User: Which surface of this dUTP diphosphatase from Elusimicrobiota does the 63-residue minibinder cover?

Target: MHVAVKKLLADAVLPERAHFDDSGADLFAIECVEIPPRSPANIKTGISIALPHGTSGFVWGKSSLESSGLITTAGLIDAGYRGEIIVCMFNLTNRTKILGKGQKIAQLVVVPTYYPEFREIQELPLSKRGAGGFGSTGKHKNDL

Starting binder: MDVFEYFNRERGISARIIRNARRVAREEGLSDREAARLLAKVQKAMMGYTEEETEAIYRELFG

Folding the sequences together gives this model.
């Protein structure tokens, strides 16, 4: 499988794995960014990608940044998206956070995606878990 | 229900984000109201909630 990558700026860095079997490829900041306390930030990567049909990209945070209180709000990248890859982050802390140009800020995970047809029904089939079966995730979606 | 459980269960903020928010709130000594404001800002940033929707969440938690 190949994913086409376009550099929008000459010094942009292509996504890369530190190890060949890592689940995600690192994404890099194209510029230095200061993130005020308690604030979101949209971090440019200077790249766009062409995901193969039947795949999606997930933008996941890096544990080192998240442990410092700078979380990644996960993003879903559709196969047809050709815009710049933007990493959406939130500074949970009371201190300004600084990201450097060329810093690893997130990771890209490419996954298979199905395109089901949806049909309304009045009653769901019974299952071993029943209505209580969604209790671990509740009725909410995570990482919207 | 505590503030963190409310945002996880009722407002769709992931357990990963909630874990980090609990840690930050503990480290910084945030009150429940301050933690709710922080999480409401996170939700607004993620979901595009209006100021009215954000204030309604705060009212639901604290009356």

Advisor: Its second and third helices cover a patch of strands and loops bearing the target's hydrophobic Pro40, Ile71, Phe90 and Leu92, along with polar residues including Arg38, Glu66, Ser67, Thr73, Thr93 and Asn94. All structures and outcomes here are computed predictions, untested by experiment.

User: On helix 2, binder Asn20 rests against target Ile71. What does Asn20→Ala do?

Advisor: Predicted binding is about the same, so the starting design remains the parent, the best design so far and the basis for the next mutant. The binder shifts, and alanine only grazes target Glu66, Ile71 and Leu92. The amide appears dispensable.

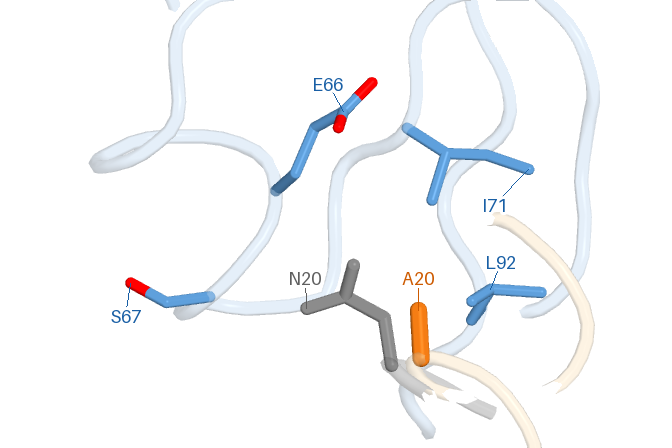
Asn20→Ala, with the old side chain in gray, the new one in orange, and target Glu66, Ser67, Ile71 and Leu92 in blue. In every panel, a dashed line is a polar contact in that particular model; the text counts only contacts that most of the models share.

User: And Glu5→Asp, on helix 1, where the binder has no lasting contact with the target?

Advisor: Expected affinity holds level, and the parent stays. Aspartate makes no steady contact either, so shortening the side chain while keeping its charge probably alters little.

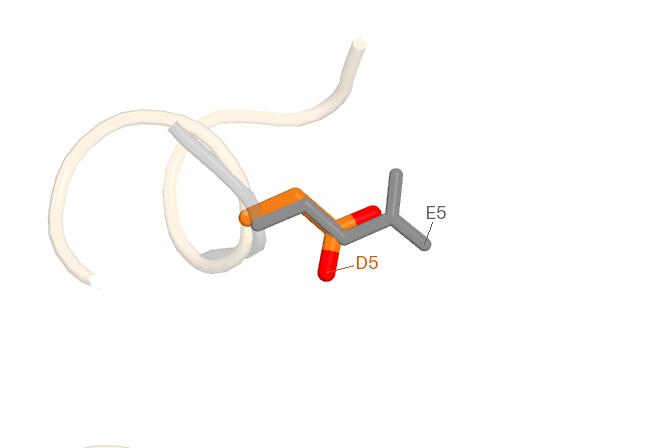
Glu5→Asp, with no target residue near enough to draw.

User: Binder Arg16, on helix 2, lies against target Glu66, forms a salt bridge with it and hydrogen-bonds to the Thr72 backbone. What about Arg16→Ser?

Advisor: There is no clear predicted gain or loss, and arginine is retained. Serine gives up both bonds and merely brushes Glu66. Such polar bonds may do little more than repay the cost of displacing water.

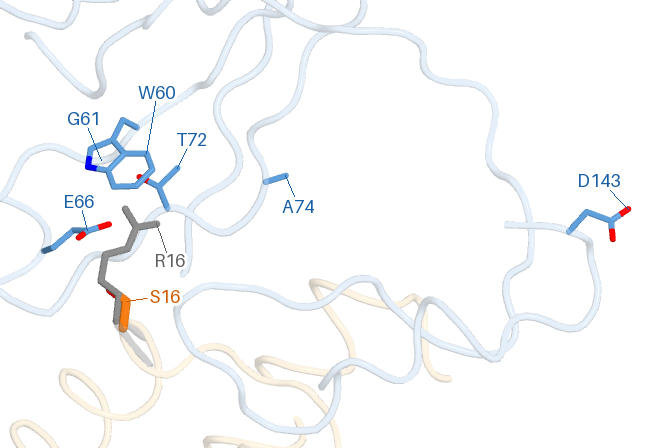
Arg16→Ser, with target residues including Glu66, Thr72 and Ala74.

User: Further along helix 2, Val24 touches target Leu92 and Thr93. How does Val24→Glu fare?

Advisor: It is predicted to impair binding severely. Glutamate reaches the same residues, but the binder shifts and its Glu28 loses contact with Thr93. A charge is probably costly against leucine, where valine offers a compact nonpolar surface.

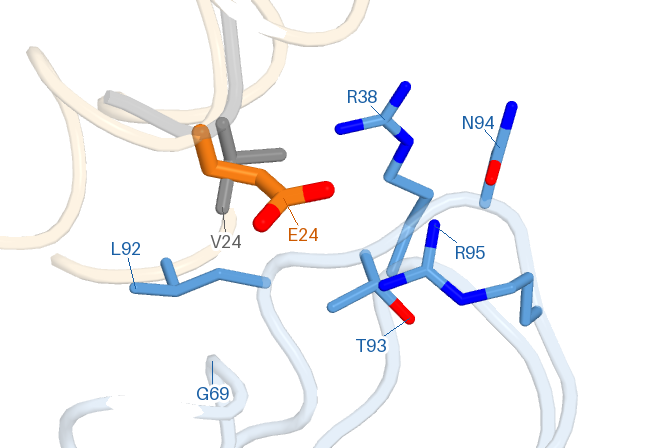
Val24→Glu, with target residues including Arg38, Leu92, Thr93 and Asn94.

User: Binder Glu10, on helix 1, has no stable partner on the target. What comes of Glu10→Tyr?

Advisor: The modelled interface is essentially as good as before, and the parent stands. Tyrosine finds no steady partner either, which likely explains the indifference.

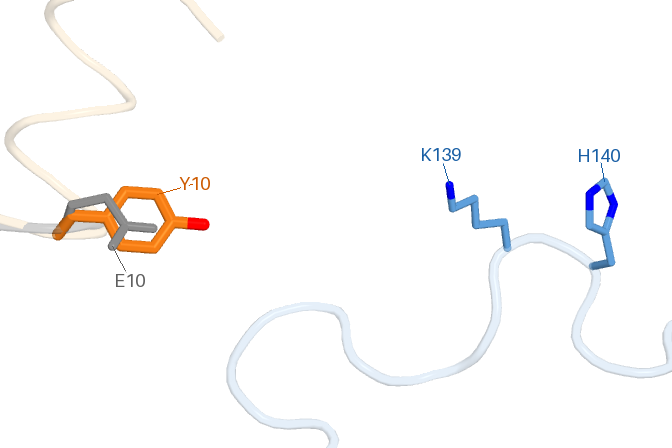
Glu10→Tyr, with target Lys139 and His140.

User: Binder Glu28, on helix 2, forms a salt bridge with target Arg38, touches Thr93 and Asn94, and hydrogen-bonds to the Asn94 backbone. Binder Met46, on helix 3, meets target Thr73. What happens with Glu28→Tyr/Met46→Tyr?

Advisor: The predicted loss is large. This mutant cannot be placed reliably on the target, so its contacts are unknown. Removing the glutamate's bonds is a plausible cause, but either tyrosine could be responsible.

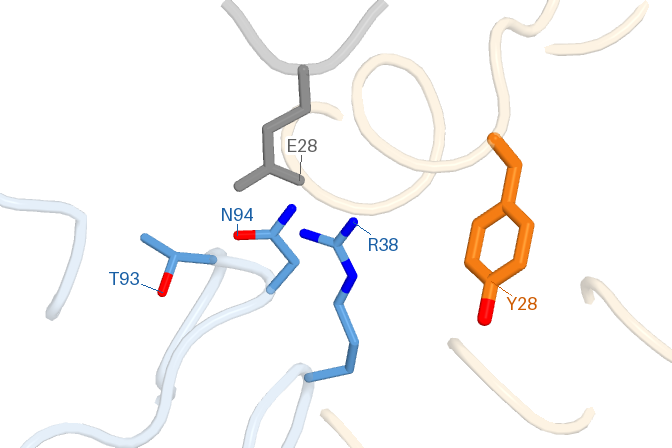
Glu28→Tyr superimposed on the parent's pose, with target Arg38, Thr93 and Asn94.

User: What about Met46→Phe alone, at that same contact with target Thr73?

Advisor: This is predicted to improve binding, and the mutant becomes the parent. Phenylalanine keeps Thr73 and also reaches target Ile71, Thr72, Cys88, Met89 and Phe90. Its broad, rigid ring seems to cover this largely nonpolar surface more fully than flexible methionine does.

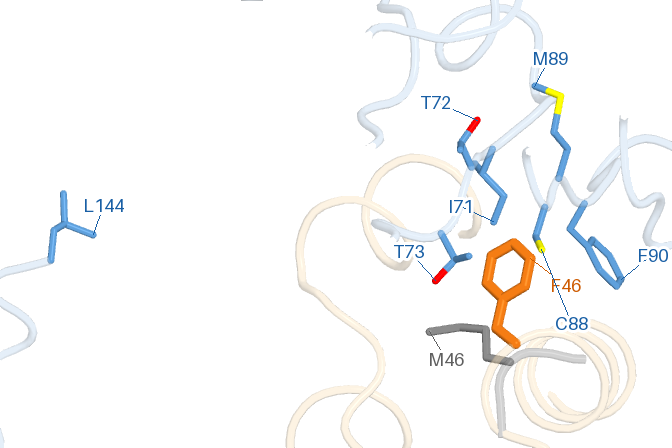
Met46→Phe, with target residues including Ile71, Thr72, Thr73, Cys88, Met89 and Phe90.

User: Binder Arg11, on helix 1, lacks a steady target contact, while Asn20 touches target Ile71. What does Arg11→Tyr/Asn20→Ala do?

Advisor: The pair is expected to enhance affinity, and both replacements join Phe46 in the parent. Tyr11 has no consistent partner, and Ala20 only skims target Glu66, Ile71 and Leu92. Binder Arg23 loses its hydrogen bond to the Glu66 backbone, and binder Leu38 parts from target Arg38 and Phe90. These contacts do not explain the gain. Ala20 was neutral in the starting design and Tyr11 is untested alone, so neither can take the credit.

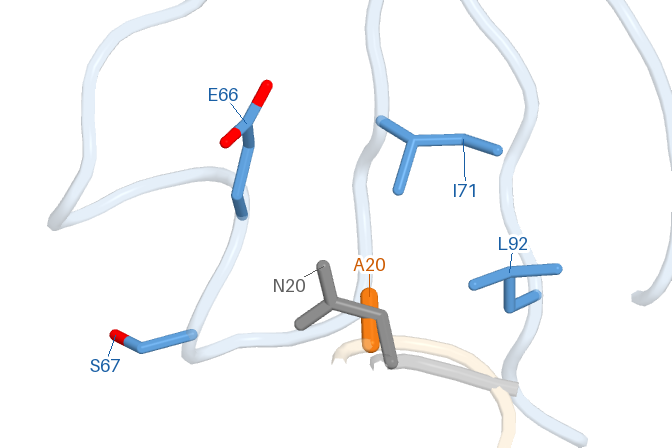
Asn20→Ala in the double mutant, with target Glu66, Ser67, Ile71 and Leu92.

User: Leu30, in a binder loop, just grazes target Arg38. How about Leu30→Phe?

Advisor: The modelled interface deteriorates sharply. The ring lies against Arg38, while binder Glu28 loses contact with target Thr93. The added bulk may disturb the arrangement around that glutamate, costing more than the new contact provides.

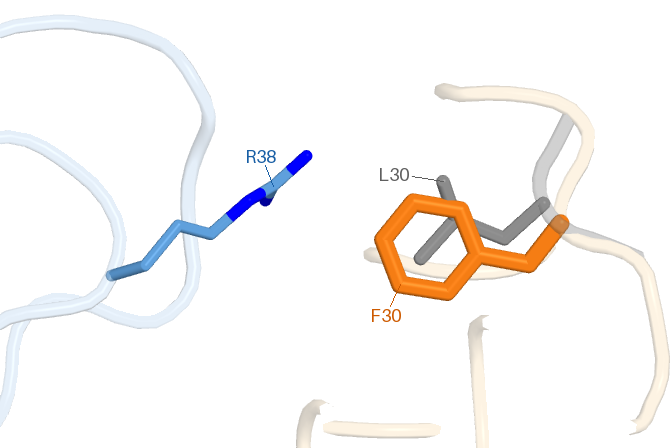
Leu30→Phe, with target Arg38.

User: And Glu28→Lys, replacing the binder's partner for target Arg38, Thr93 and Asn94?

Advisor: That is predicted to diminish binding greatly, and no trustworthy bound arrangement emerges. Lysine would bring a positive charge to Arg38 and cannot accept a hydrogen bond as glutamate can. As a single replacement, it directly supports the importance of Glu28.

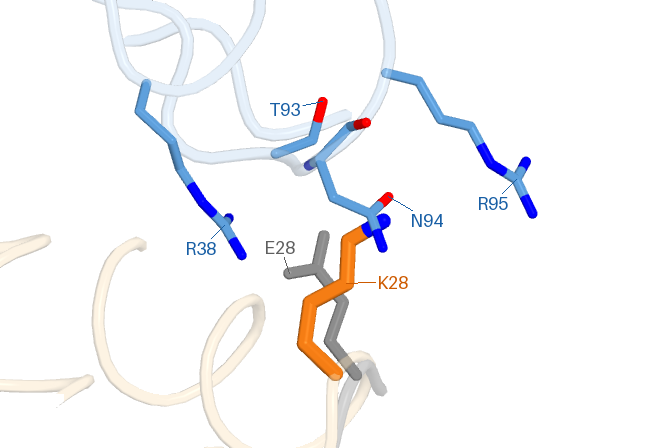
Glu28→Lys superimposed on the parent's pose, with target Arg38, Thr93, Asn94 and Arg95.

User: Binder Ala20 lightly touches target Glu66, Ile71 and Leu92, and Lys41, on binder helix 3, lies against target Arg38 and Phe90. What follows from Ala20→Thr/Lys41→Phe?

Advisor: A large predicted loss follows. Threonine meets target Gly69, Ile71 and Leu92, phenylalanine keeps the lysine's partners, and binder Leu38 regains target Arg38. However, binder Val42, Ala45 and Phe46 lose target Phe90, Pro40 and Thr72, respectively. Either replacement, or both, may unsettle the seating of helix 3.

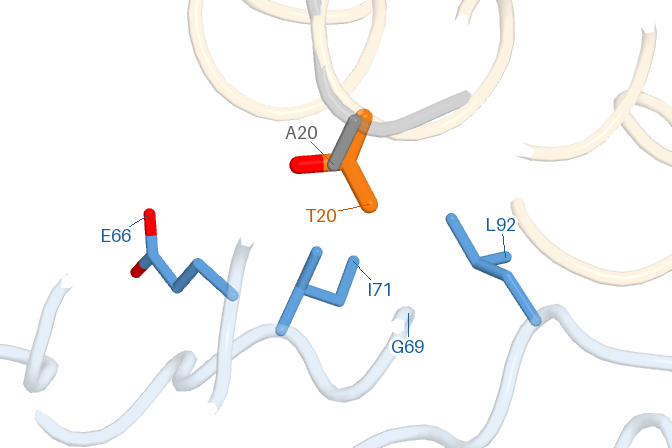
Ala20→Thr, with target Glu66, Gly69, Ile71 and Leu92.

User: What does Ala20→Arg alone do at that lightly touching position?

Advisor: It is expected to reduce affinity. Arginine settles against target Glu66, Ser67 and Ile71, and binder Leu38 recovers target Phe90, but binder Arg23 loses Ser67. The long, positive side chain may crowd or repel Arg23 in a way that alanine and asparagine do not.

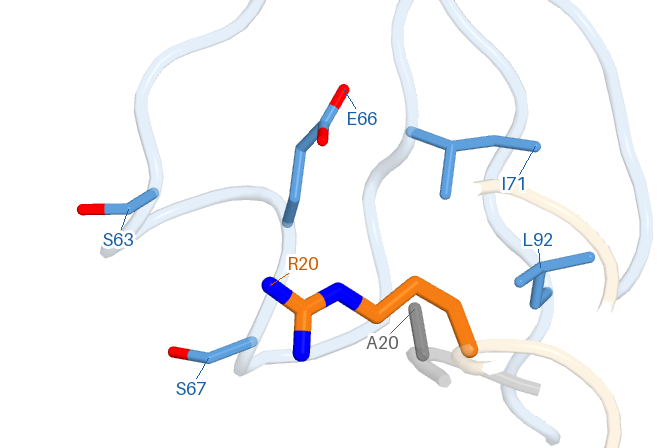
Ala20→Arg, with target Ser63, Glu66, Ser67, Ile71 and Leu92.

User: Binder Arg16 and Glu28 form salt bridges with target Glu66 and Arg38, respectively. How does Arg16→Tyr/Glu28→His turn out?

Advisor: It is predicted to impair binding heavily, with a placement too uncertain to read contacts from. Since serine is tolerated at position 16 and lysine is not at 28, losing the glutamate is the likelier cause, although a bulky Tyr16 could contribute.

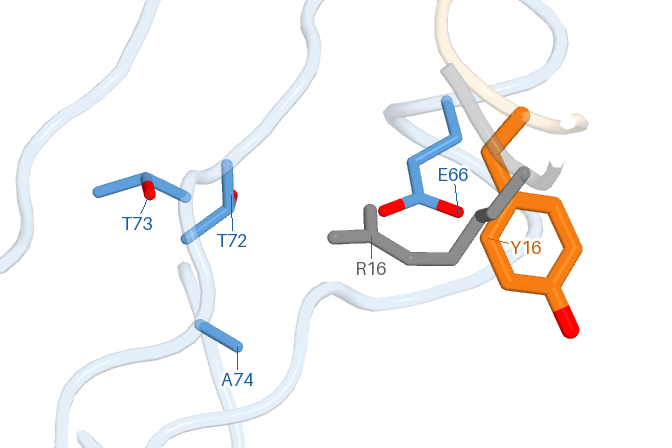
Arg16→Tyr superimposed on the parent's pose, with target Glu66, Thr72, Thr73 and Ala74.

User: Ala21, on binder helix 2, brushes target Leu92, and Ala45, on helix 3, sits against target Pro40 and Phe90. What about Ala21→Lys/Ala45→Val?

Advisor: Expected affinity falls steeply, and the mutant has no dependable position on the target. Lysine may put charge beside Leu92, or branched valine may crowd Pro40 and Phe90. Their effects cannot be separated here.

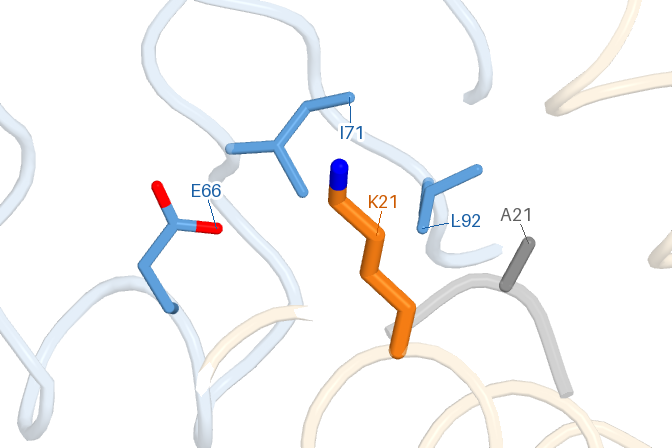
Ala21→Lys, with target Glu66, Ile71 and Leu92.

User: Binder Glu28 pairs with target Arg38, and binder Phe46 covers the patch around target Ile71 and Phe90. What is the effect of Glu28→Leu/Phe46→Ser?

Advisor: This is predicted to diminish binding drastically, leaving no credible model of the complex. Leucine cannot form the salt bridge, and small, polar serine cannot cover what the ring does. Both probably matter, in unknown shares.

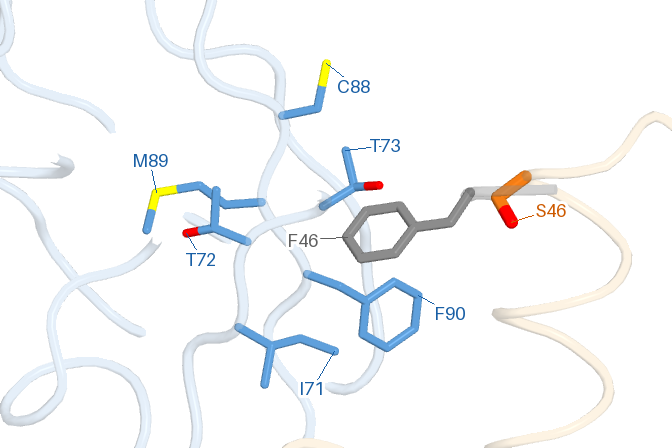
Phe46→Ser superimposed on the parent's pose, with target Ile71, Thr72, Thr73, Cys88, Met89 and Phe90.

User: And Ala45→Gln, where the binder meets target Pro40 and Phe90?

Advisor: The modelled interface deteriorates greatly. Glutamine still touches both, but neighbouring binder Phe46 loses target Thr72. The spot probably suits a methyl group better than a long polar side chain, which may nudge the ring out of place.

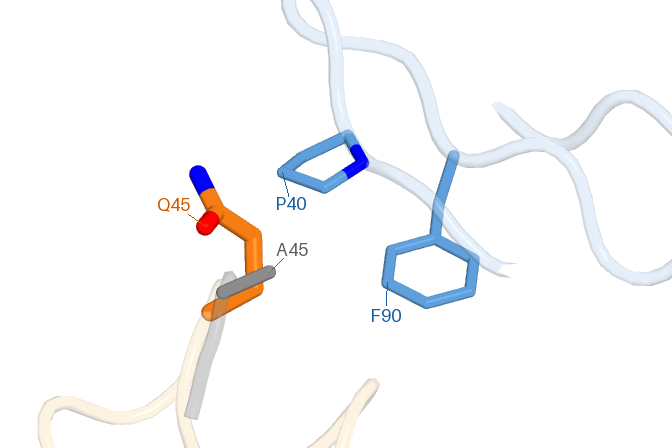
Ala45→Gln, with target Pro40 and Phe90.

User: Which design comes out best overall?

Advisor: The one carrying Arg11→Tyr/Asn20→Ala/Met46→Phe, with a large predicted gain over the start and a confidently modelled interface.

Its sequence: MDVFEYFNREYGISARIIRAARRVAREEGLSDREAARLLAKVQKAFMGYTEEETEAIYRELFG

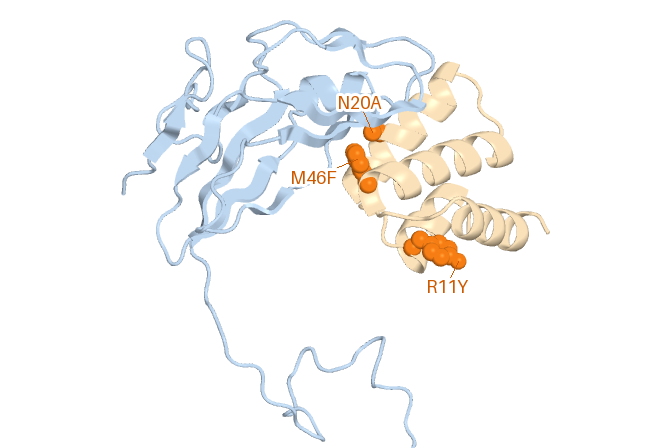
The whole final complex, with the target in pale blue, the binder in pale orange and side chains that differ from the start as orange spheres.

User: What does this target want from a binder?

Advisor: The predictions favor close nonpolar packing together with a well-placed acid. On binder helix 3, they favor phenylalanine at 46, spread over the target's Ile71 to Thr73 and Cys88 to Phe90, and small alanine at 45 against target Pro40 and Phe90. Binder Leu38, Lys41 and Val42 complete that face, though none is tested alone.

On helix 2, they favor glutamate at 28 for target Arg38 and the Asn94 backbone, a compact hydrophobic residue at 24 for target Leu92, and a small side chain at 20. Binder Ile17 and Arg23 add contacts whose value is untested, while Arg16's salt bridge appears dispensable. Helix 1 tolerates the replacements tried there.

The predictions argue against reversing the charge at binder position 28, and every paired replacement that removes this glutamate also fares badly. They likewise disfavor an acid at 24, arginine at 20, an aromatic ring at 30 and a long polar side chain at 45. Added bulk deserves particular caution wherever it could disturb the binder's Glu28 or Phe46.